Client: My target is a Sphingomonas head-tail connector protein, possibly just one domain: MTELVALSDIKNDLGLDPGATDQDARIKRLIKAARRSVEKRIGYSVVGDEPTIPVDDIDVVRQAICLIVATWFALPEGVSVDGRAGSAELPLGVSWLLDPVAKWAED

The starting binder is an antibody Fv: VH: QVQLQETGGGLVQPGGSMKISCVTSGFRTSDYDMSWVRQSPGKGLEWVAEIENKYDDYTTYYAPSVKGRFTVSRDDSQNMVYLQMNNLRAEDTGIYYCAQMVHHRYAMDYWGQGTTVTVSS VL: DIVLTQTPLTLPVSPGQRATISCRASQSLALYGVSALNWYQQKPGQPPKLLVHAGRNLASGVPARFSGSGSGTDFTLTIHPVEPEDFATYYCQQTRGTVDTFGGGTKLEIK

Modelled complex:
Amino acid sequence: MTELVALSDIKNDLGLDPGATDQDARIKRLIKAARRSVEKRIGYSVVGDEPTIPVDDIDVVRQAICLIVATWFALPEGVSVDGRAGSAELPLGVSWLLDPVAKWAED
Amino acid sequence: QVQLQETGGGLVQPGGSMKISCVTSGFRTSDYDMSWVRQSPGKGLEWVAEIENKYDDYTTYYAPSVKGRFTVSRDDSQNMVYLQMNNLRAEDTGIYYCAQMVHHRYAMDYWGQGTTVTVSS
Amino acid sequence: DIVLTQTPLTLPVSPGQRATISCRASQSLALYGVSALNWYQQKPGQPPKLLVHAGRNLASGVPARFSGSGSGTDFTLTIHPVEPEDFATYYCQQTRGTVDTFGGGTKLEIK
């Protein structure tokens, strides 16, 4: 109950049958990888009992995660399975969602 | 306020086993990834193992040098992190630190004082 | 594994001067527009203490005289002015790969 984005919402967004479970494990891994990648990008945590993300930014972050998962679902070879190394880059449209909410010092 | 304390180190023979522990306080342990790092004069600082937070299903990762011999675990209800070390070798000798990770960047924000493990015949 | 090479091994400086410590990675540490490179300070008998994370971001409570810079494979920790409490060993760490690695350390010594 801790992900901002539910498995059922992703299946609905992708047009998948709610009763078909053959992609569920893959989509769950993508949701986790997308959320952890977004957390690294913005410098806030979004899950747990004490998330650090500003409340006003939650909806934008949820939308970014959905976009990332949908993009990676179509192109699976671009996602690191192990989760520690992270992806080489996030989908192009995600930056304009996340740049305003990121707390990292700019180069 | 954040505190980490390692215990359980000592002398062990090659091929032996040892379990070391980390007691945590001052933070909600279940929200954080936790890491073990060791330090020796010959190898410097070496990452050993990581166990992810509750919301990432406690997933574990190991350095190649210890994979298959070491097991990291946690009991968040007791604020404990453990490292079970089996088939110990001389090169496993060092000071073992537990650390609270900043999970979104994999930096080790707070470290314990360390416990010394010596593997010697 | 990503190899981190720190230079120099030992850096003698006087209080008030600038200290510059280099860390070079065997491959790029770029990650989502920042660098997966951290800096730690360690004094004898103590654990390492985080100074800088994600390339250039000061940890809470770290004085502004510390700064991290660089990108890609070449990184620098700068201390200016050096204070008496800054004499310690400094380590870089990368967290870009699946295996974290540390540099060999740079000992900042009083000249």

Where do they meet?

Consultant: The antibody covers a basic helical face of the target, carrying Lys32, Arg35, Arg36, Lys40 and Arg41, plus loops around Asp49, Arg84 and Trp104. All structures and binding outcomes here are computed, not measured. Binder residues carry H: or L: for heavy or light chain, while target residues have no prefix. Numbering is sequential along each chain.

Client: Does H:T59S + L:Y32F + L:D100R favour or disfavour binding?

Consultant: It strongly disfavours predicted binding, so the start remains the current lead. Originally, H:Thr59 hydrogen-bonds to Lys32, L:Tyr32 hydrogen-bonds to Ser37, and L:Asp100 forms a salt bridge with Arg84. The mutant has no reliable pose. Placing arginine beside Arg84 plausibly causes repulsion, but that change isn't isolated.

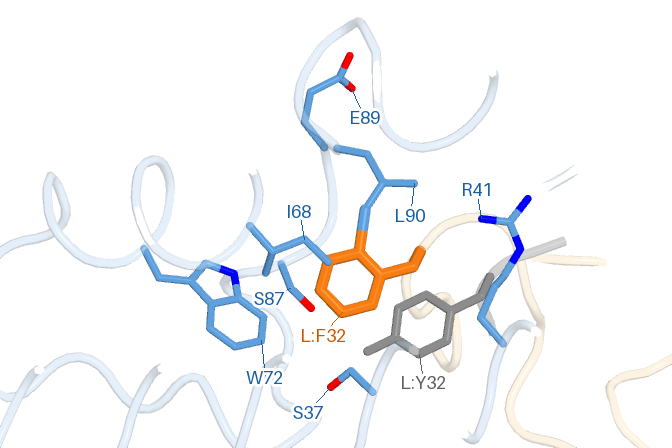
L:Y32F near Ser37, Arg41 and Leu90, with the old side chain gray, the new one orange and target residues blue. Only one of the repeated predictions is pictured each time, with dashes for its possible hydrogen bonds; the discussion ignores those that don't recur across predictions.

Client: Does H:Y55L + L:L31N make the association less stable?

Consultant: Yes, the modelled association is less stable. In the current lead, H:Tyr55 rests against Thr2, Val47 and Gly48 and hydrogen-bonds to Asp49, while L:Leu31 touches Lys40. Leucine lacks tyrosine's hydroxyl and asparagine offers less nonpolar surface, but the mutant's placement is too uncertain to show what matters.

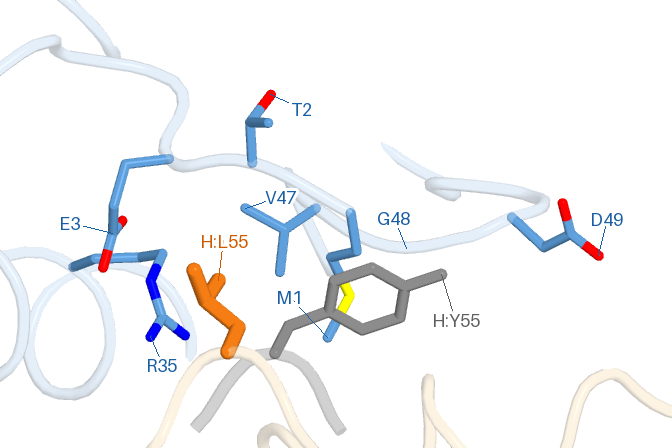
H:Y55L beside Thr2, Val47, Gly48 and Asp49.

Client: Is H:R28Y + L:N57K + L:T98M tolerated without loss of affinity?

Consultant: Yes, predicted affinity is about unchanged, and the current lead stays. H:Tyr28 trades a salt bridge with Asp49 for packing against Glu50. L:Lys57 still meets Trp104, and L:Met98 keeps the backbone hydrogen bond to Arg84. Gains and losses may cancel.

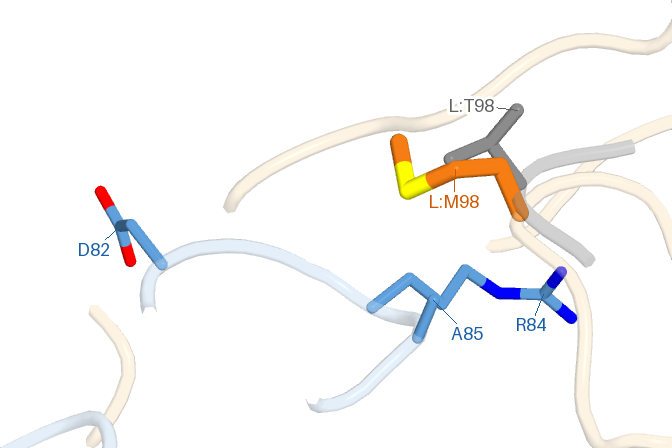
L:T98M beside Asp82, Arg84 and Ala85.

Client: How does H:D31E + H:Y55N + L:G97L bind compared with the current lead?

Consultant: Far more weakly, by prediction. Beforehand, H:Asp31 and H:Tyr55 both hydrogen-bond to Asp49, and L:Gly97 only grazes Arg84 and Ala85. Losing the ring or crowding the glycine's position could hurt, but there is no trustworthy mutant structure to distinguish these ideas.

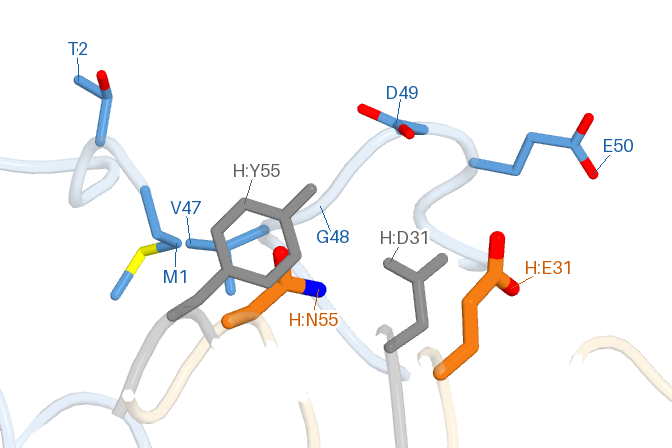
H:Y55N and H:D31E around Val47, Gly48 and Asp49.

Client: What would you expect from H:H104Y + L:Y32N?

Consultant: Expect stronger binding, probably; this becomes the current lead. H:Tyr104 gives up histidine's hydrogen bond to Gly43, but its larger ring extends the packing from Glu39 and Gly43 to Tyr44 and Ser45. L:Asn32 leaves Ser37 and hydrogen-bonds to the backbone of Ala88 and Leu90, while its own backbone bonds to Arg41. A small amide suits exposed loop backbone, though either change could supply the gain.

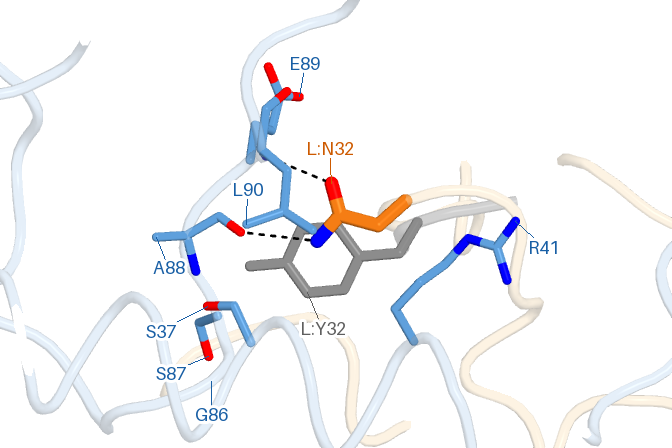
L:Y32N among Arg41, Ala88, Glu89 and Leu90.

Client: Would you anticipate H:E52G + L:N32I binding less well?

Consultant: Yes, much weaker binding is predicted. Glycine removes the H:Glu52 carboxylate bridging Lys32 and Arg36, and isoleucine removes the amide facing Ala88 and Leu90. Both losses are plausible causes, though no dependable pose emerges.

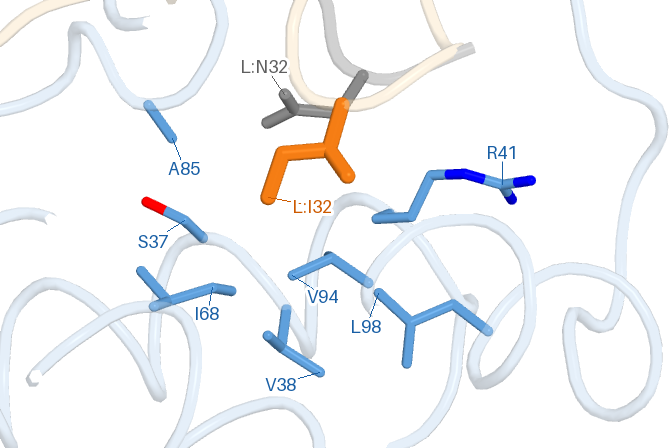
L:N32I with Ser37, Arg41 and Ile68.

Client: Is binding favoured or disfavoured by H:N53G + H:Y106D?

Consultant: It is favoured in the prediction, and both changes are carried forward. H:Tyr106 simply lies against Lys40, whereas H:Asp106 keeps that contact and adds a salt bridge. H:Gly53 loses only a glancing contact with Arg36. Another acid facing this basic helix is the likelier explanation, although glycine may also affect loop shape.

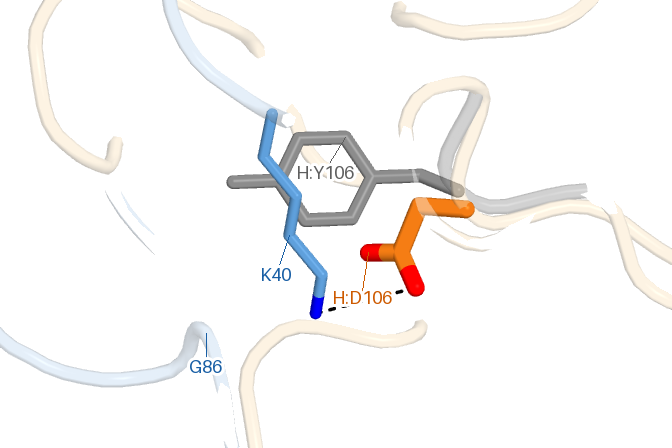
H:Y106D with Lys40 and Gly86.

Client: Does H:R28Y + L:N32H destabilise the association?

Consultant: No, computed stability is about the same, so the current lead stands. H:Tyr28 loses the Asp49 salt bridge. L:His32 loses the bonds to Ala88 and Leu90 but sits against Ser37, Arg41 and Leu90. The contacts don't clearly explain why those losses cost so little.

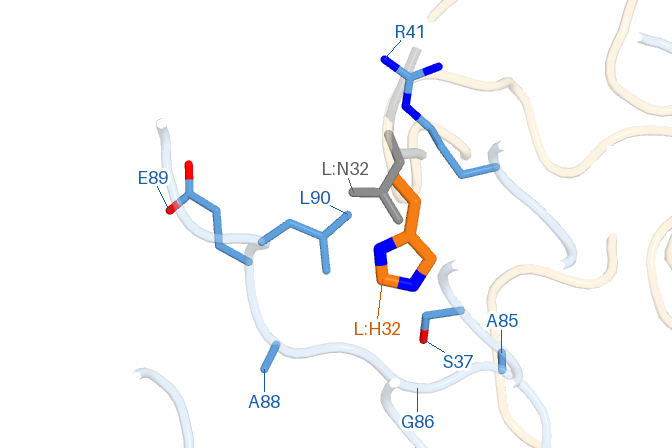
L:N32H near Ser37, Arg41 and Leu90.

Client: Can the binder tolerate H:R28K + H:Y55V + L:N57R?

Consultant: Yes, with predicted affinity roughly unchanged, and the mutant isn't adopted. H:Lys28 preserves the charge pairing with Asp49, and L:Arg57 stays against Trp104. H:Val55 loses hydrogen bonds to Arg35 and Asp49 but touches Thr2 and Val47, so tyrosine appears replaceable in this combination.

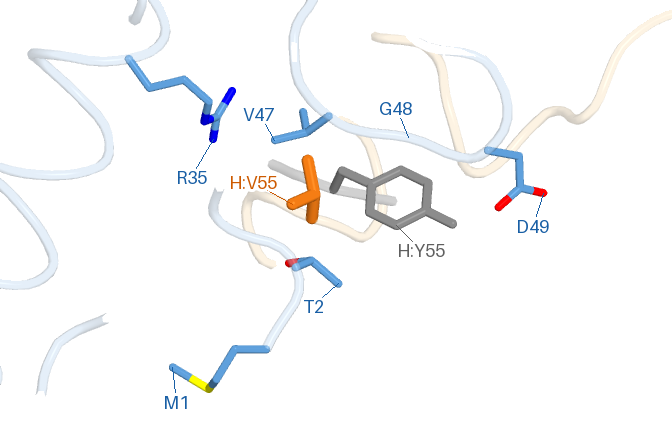
H:Y55V near Thr2, Arg35, Val47 and Asp49.

Client: Describe how L:A30L + L:N32F + L:R56S compares with the current lead.

Consultant: It is modelled to bind more weakly. L:Phe32 reaches Ser37 and Trp72 but forfeits the hydrogen bonds to Ala88 and Leu90, and neighbouring L:Leu31 and L:Val34 lose packing. Neither L:Leu30 nor L:Ser56 makes a lasting contact. The bulky ring may unsettle its loop.

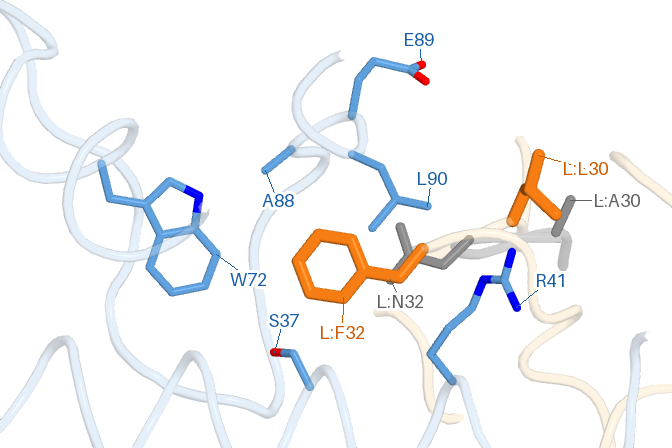
L:N32F and L:A30L with Ser37, Trp72, Ala88 and Leu90.

Client: What should I expect with H:D33P + H:E52V?

Consultant: Expect weaker binding, most likely. H:Asp33 pairs with Arg36, and H:Glu52 with both Lys32 and Arg36. Neither replacement holds on to the target, which suggests that the basic helix misses these acidic partners.

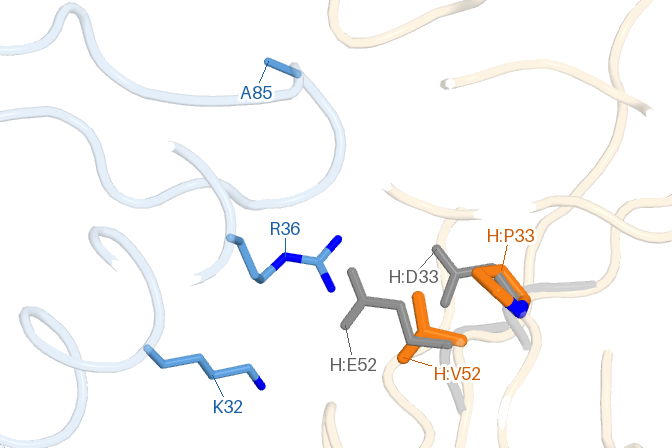
H:E52V and H:D33P with Lys32 and Arg36.

Client: Should I anticipate poorer binding from H:D31T + L:G97F?

Consultant: No, comparable binding is anticipated, and the current lead remains. H:Thr31 removes a negative charge close to Asp49, while L:Phe97 merely brushes Arg84. That arginine gains contact with L:Thr98 but loses it with H:Trp47, perhaps an even exchange.

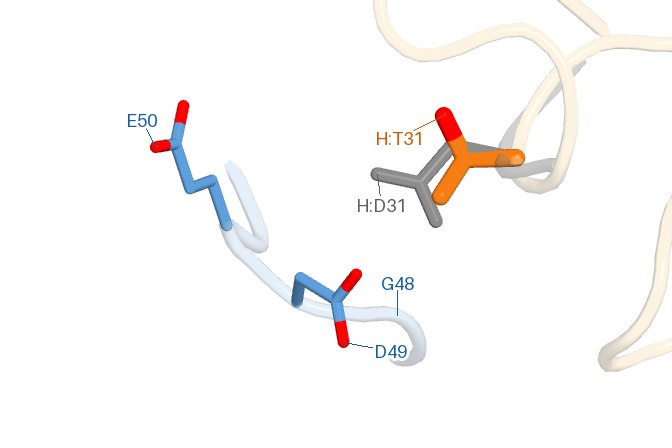
H:D31T beside Gly48, Asp49 and Glu50.

Client: Would L:V34L + L:N57R favour or disfavour binding?

Consultant: It favours predicted binding and becomes the current lead. L:Val34 touches Trp104, while the longer L:Leu34 also reaches Arg41. L:Arg57 lies against Trp104, as asparagine does. Leucine's reach is the visible difference, but arginine may contribute too.

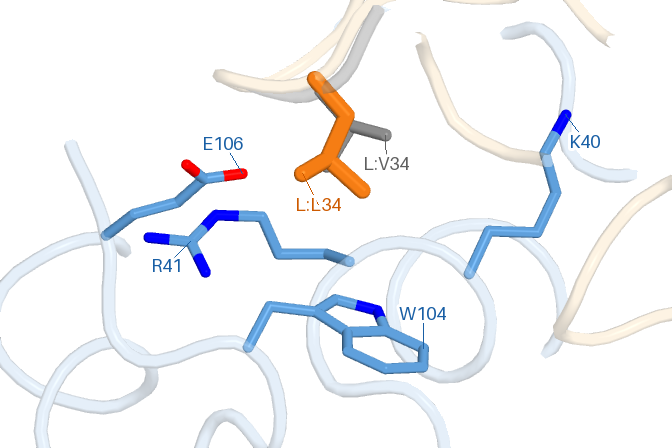
L:V34L with Arg41 and Trp104.

Client: Is the association less stable with L:N32L + L:A36E?

Consultant: Yes, it is computed to be less stable. L:Glu36 gains a salt bridge with Lys40, but L:Leu32 exchanges the hydrogen bonds to Ala88 and Leu90 for packing against Ser37, Arg41 and Ile68. Some heavy-chain packing at Val47 and Asp49 also disappears. The new charge pair apparently cannot compensate.

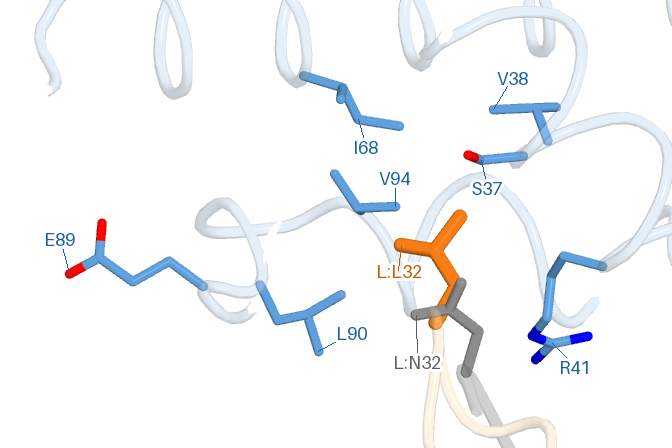
L:N32L among Ser37, Arg41, Ile68 and Leu90.

Client: Is H:R105K + L:A36K + L:T98L tolerated?

Consultant: Yes, predicted affinity even improves, so all three changes are kept. L:Thr98 scarcely reaches Gly83 and Arg84, whereas L:Leu98 settles against both and bonds to Arg84 through its backbone. H:Lys105 has no persistent contact, and L:Lys36 only skims Lys40. Elsewhere, H:Asp31 gains contacts from Gly48 to Glu50. Leucine's larger nonpolar surface may help, but its share isn't isolated.

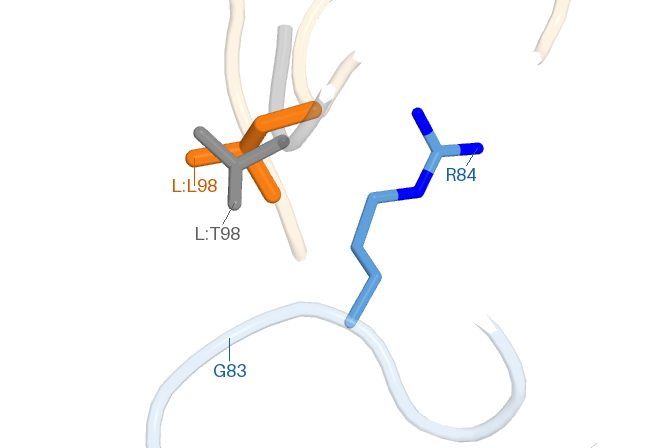
L:T98L beside Gly83 and Arg84.

Client: How does H:Y55N + L:N32V bind relative to the current lead?

Consultant: Much more weakly, the prediction says. H:Asn55 touches Val47 but loses tyrosine's hold on Gly48 and Asp49, and H:Arg28 loses its salt bridge with Glu50. L:Val32 keeps the backbone bond to Arg41 but drops those to Ala88 and Leu90. Loosening two separate patches together may explain the large effect.

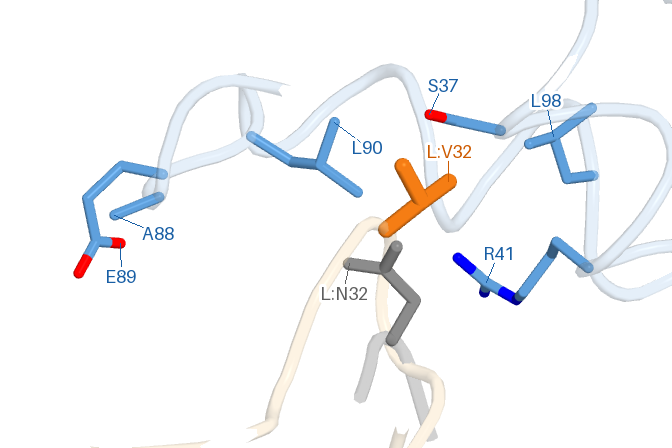
L:N32V near Arg41, Ala88 and Leu90.

Client: Which design comes out best overall?

Consultant: The one carrying H:N53G + H:H104Y + H:R105K + H:Y106D + L:Y32N + L:V34L + L:A36K + L:N57R + L:T98L, predicted to bind far better than the start, with a confidently modelled interface: VH: QVQLQETGGGLVQPGGSMKISCVTSGFRTSDYDMSWVRQSPGKGLEWVAEIEGKYDDYTTYYAPSVKGRFTVSRDDSQNMVYLQMNNLRAEDTGIYYCAQMVHYKDAMDYWGQGTTVTVSS VL: DIVLTQTPLTLPVSPGQRATISCRASQSLALNGLSKLNWYQQKPGQPPKLLVHAGRRLASGVPARFSGSGSGTDFTLTIHPVEPEDFATYYCQQTRGLVDTFGGGTKLEIK

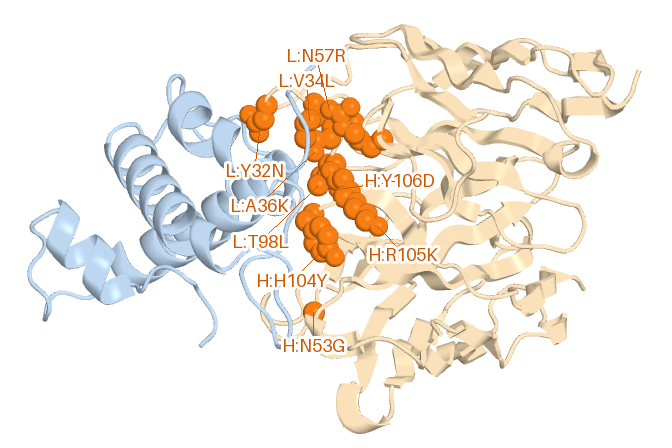
The final complex, with the target pale blue, the binder pale orange and side chains that differ from the start as orange spheres.

Client: What does this target want from a binder?

Consultant: The predictions favour acids facing its basic residues: H:Asp33, H:Glu52 and H:Asp56 at the Lys32, Arg35 and Arg36 cluster, H:Asp106 at Lys40, and H:Glu50 and L:Asp100 at Arg84.

Around those, they favour an aromatic H:Tyr104 along Gly43 to Ser45, and medium-sized nonpolar side chains, with L:Leu34 on Arg41 and L:Leu98 on Gly83 and Arg84. H:Tyr55 hydrogen-bonds to Asp49, and the small, polar L:Asn32 to the backbone of Ala88 and Leu90. In the final model, L:Arg57 both covers Trp104 and pairs with Asp107.

They argue against removing or reversing the acids, putting hydrophobic residues in place of L:Asn32, or replacing H:Tyr55 with asparagine or leucine. Histidine for L:Asn32 and valine for H:Tyr55 appear tolerated, as does varying H:Arg28. Every mutant combines changes, so each single-position preference remains an inference.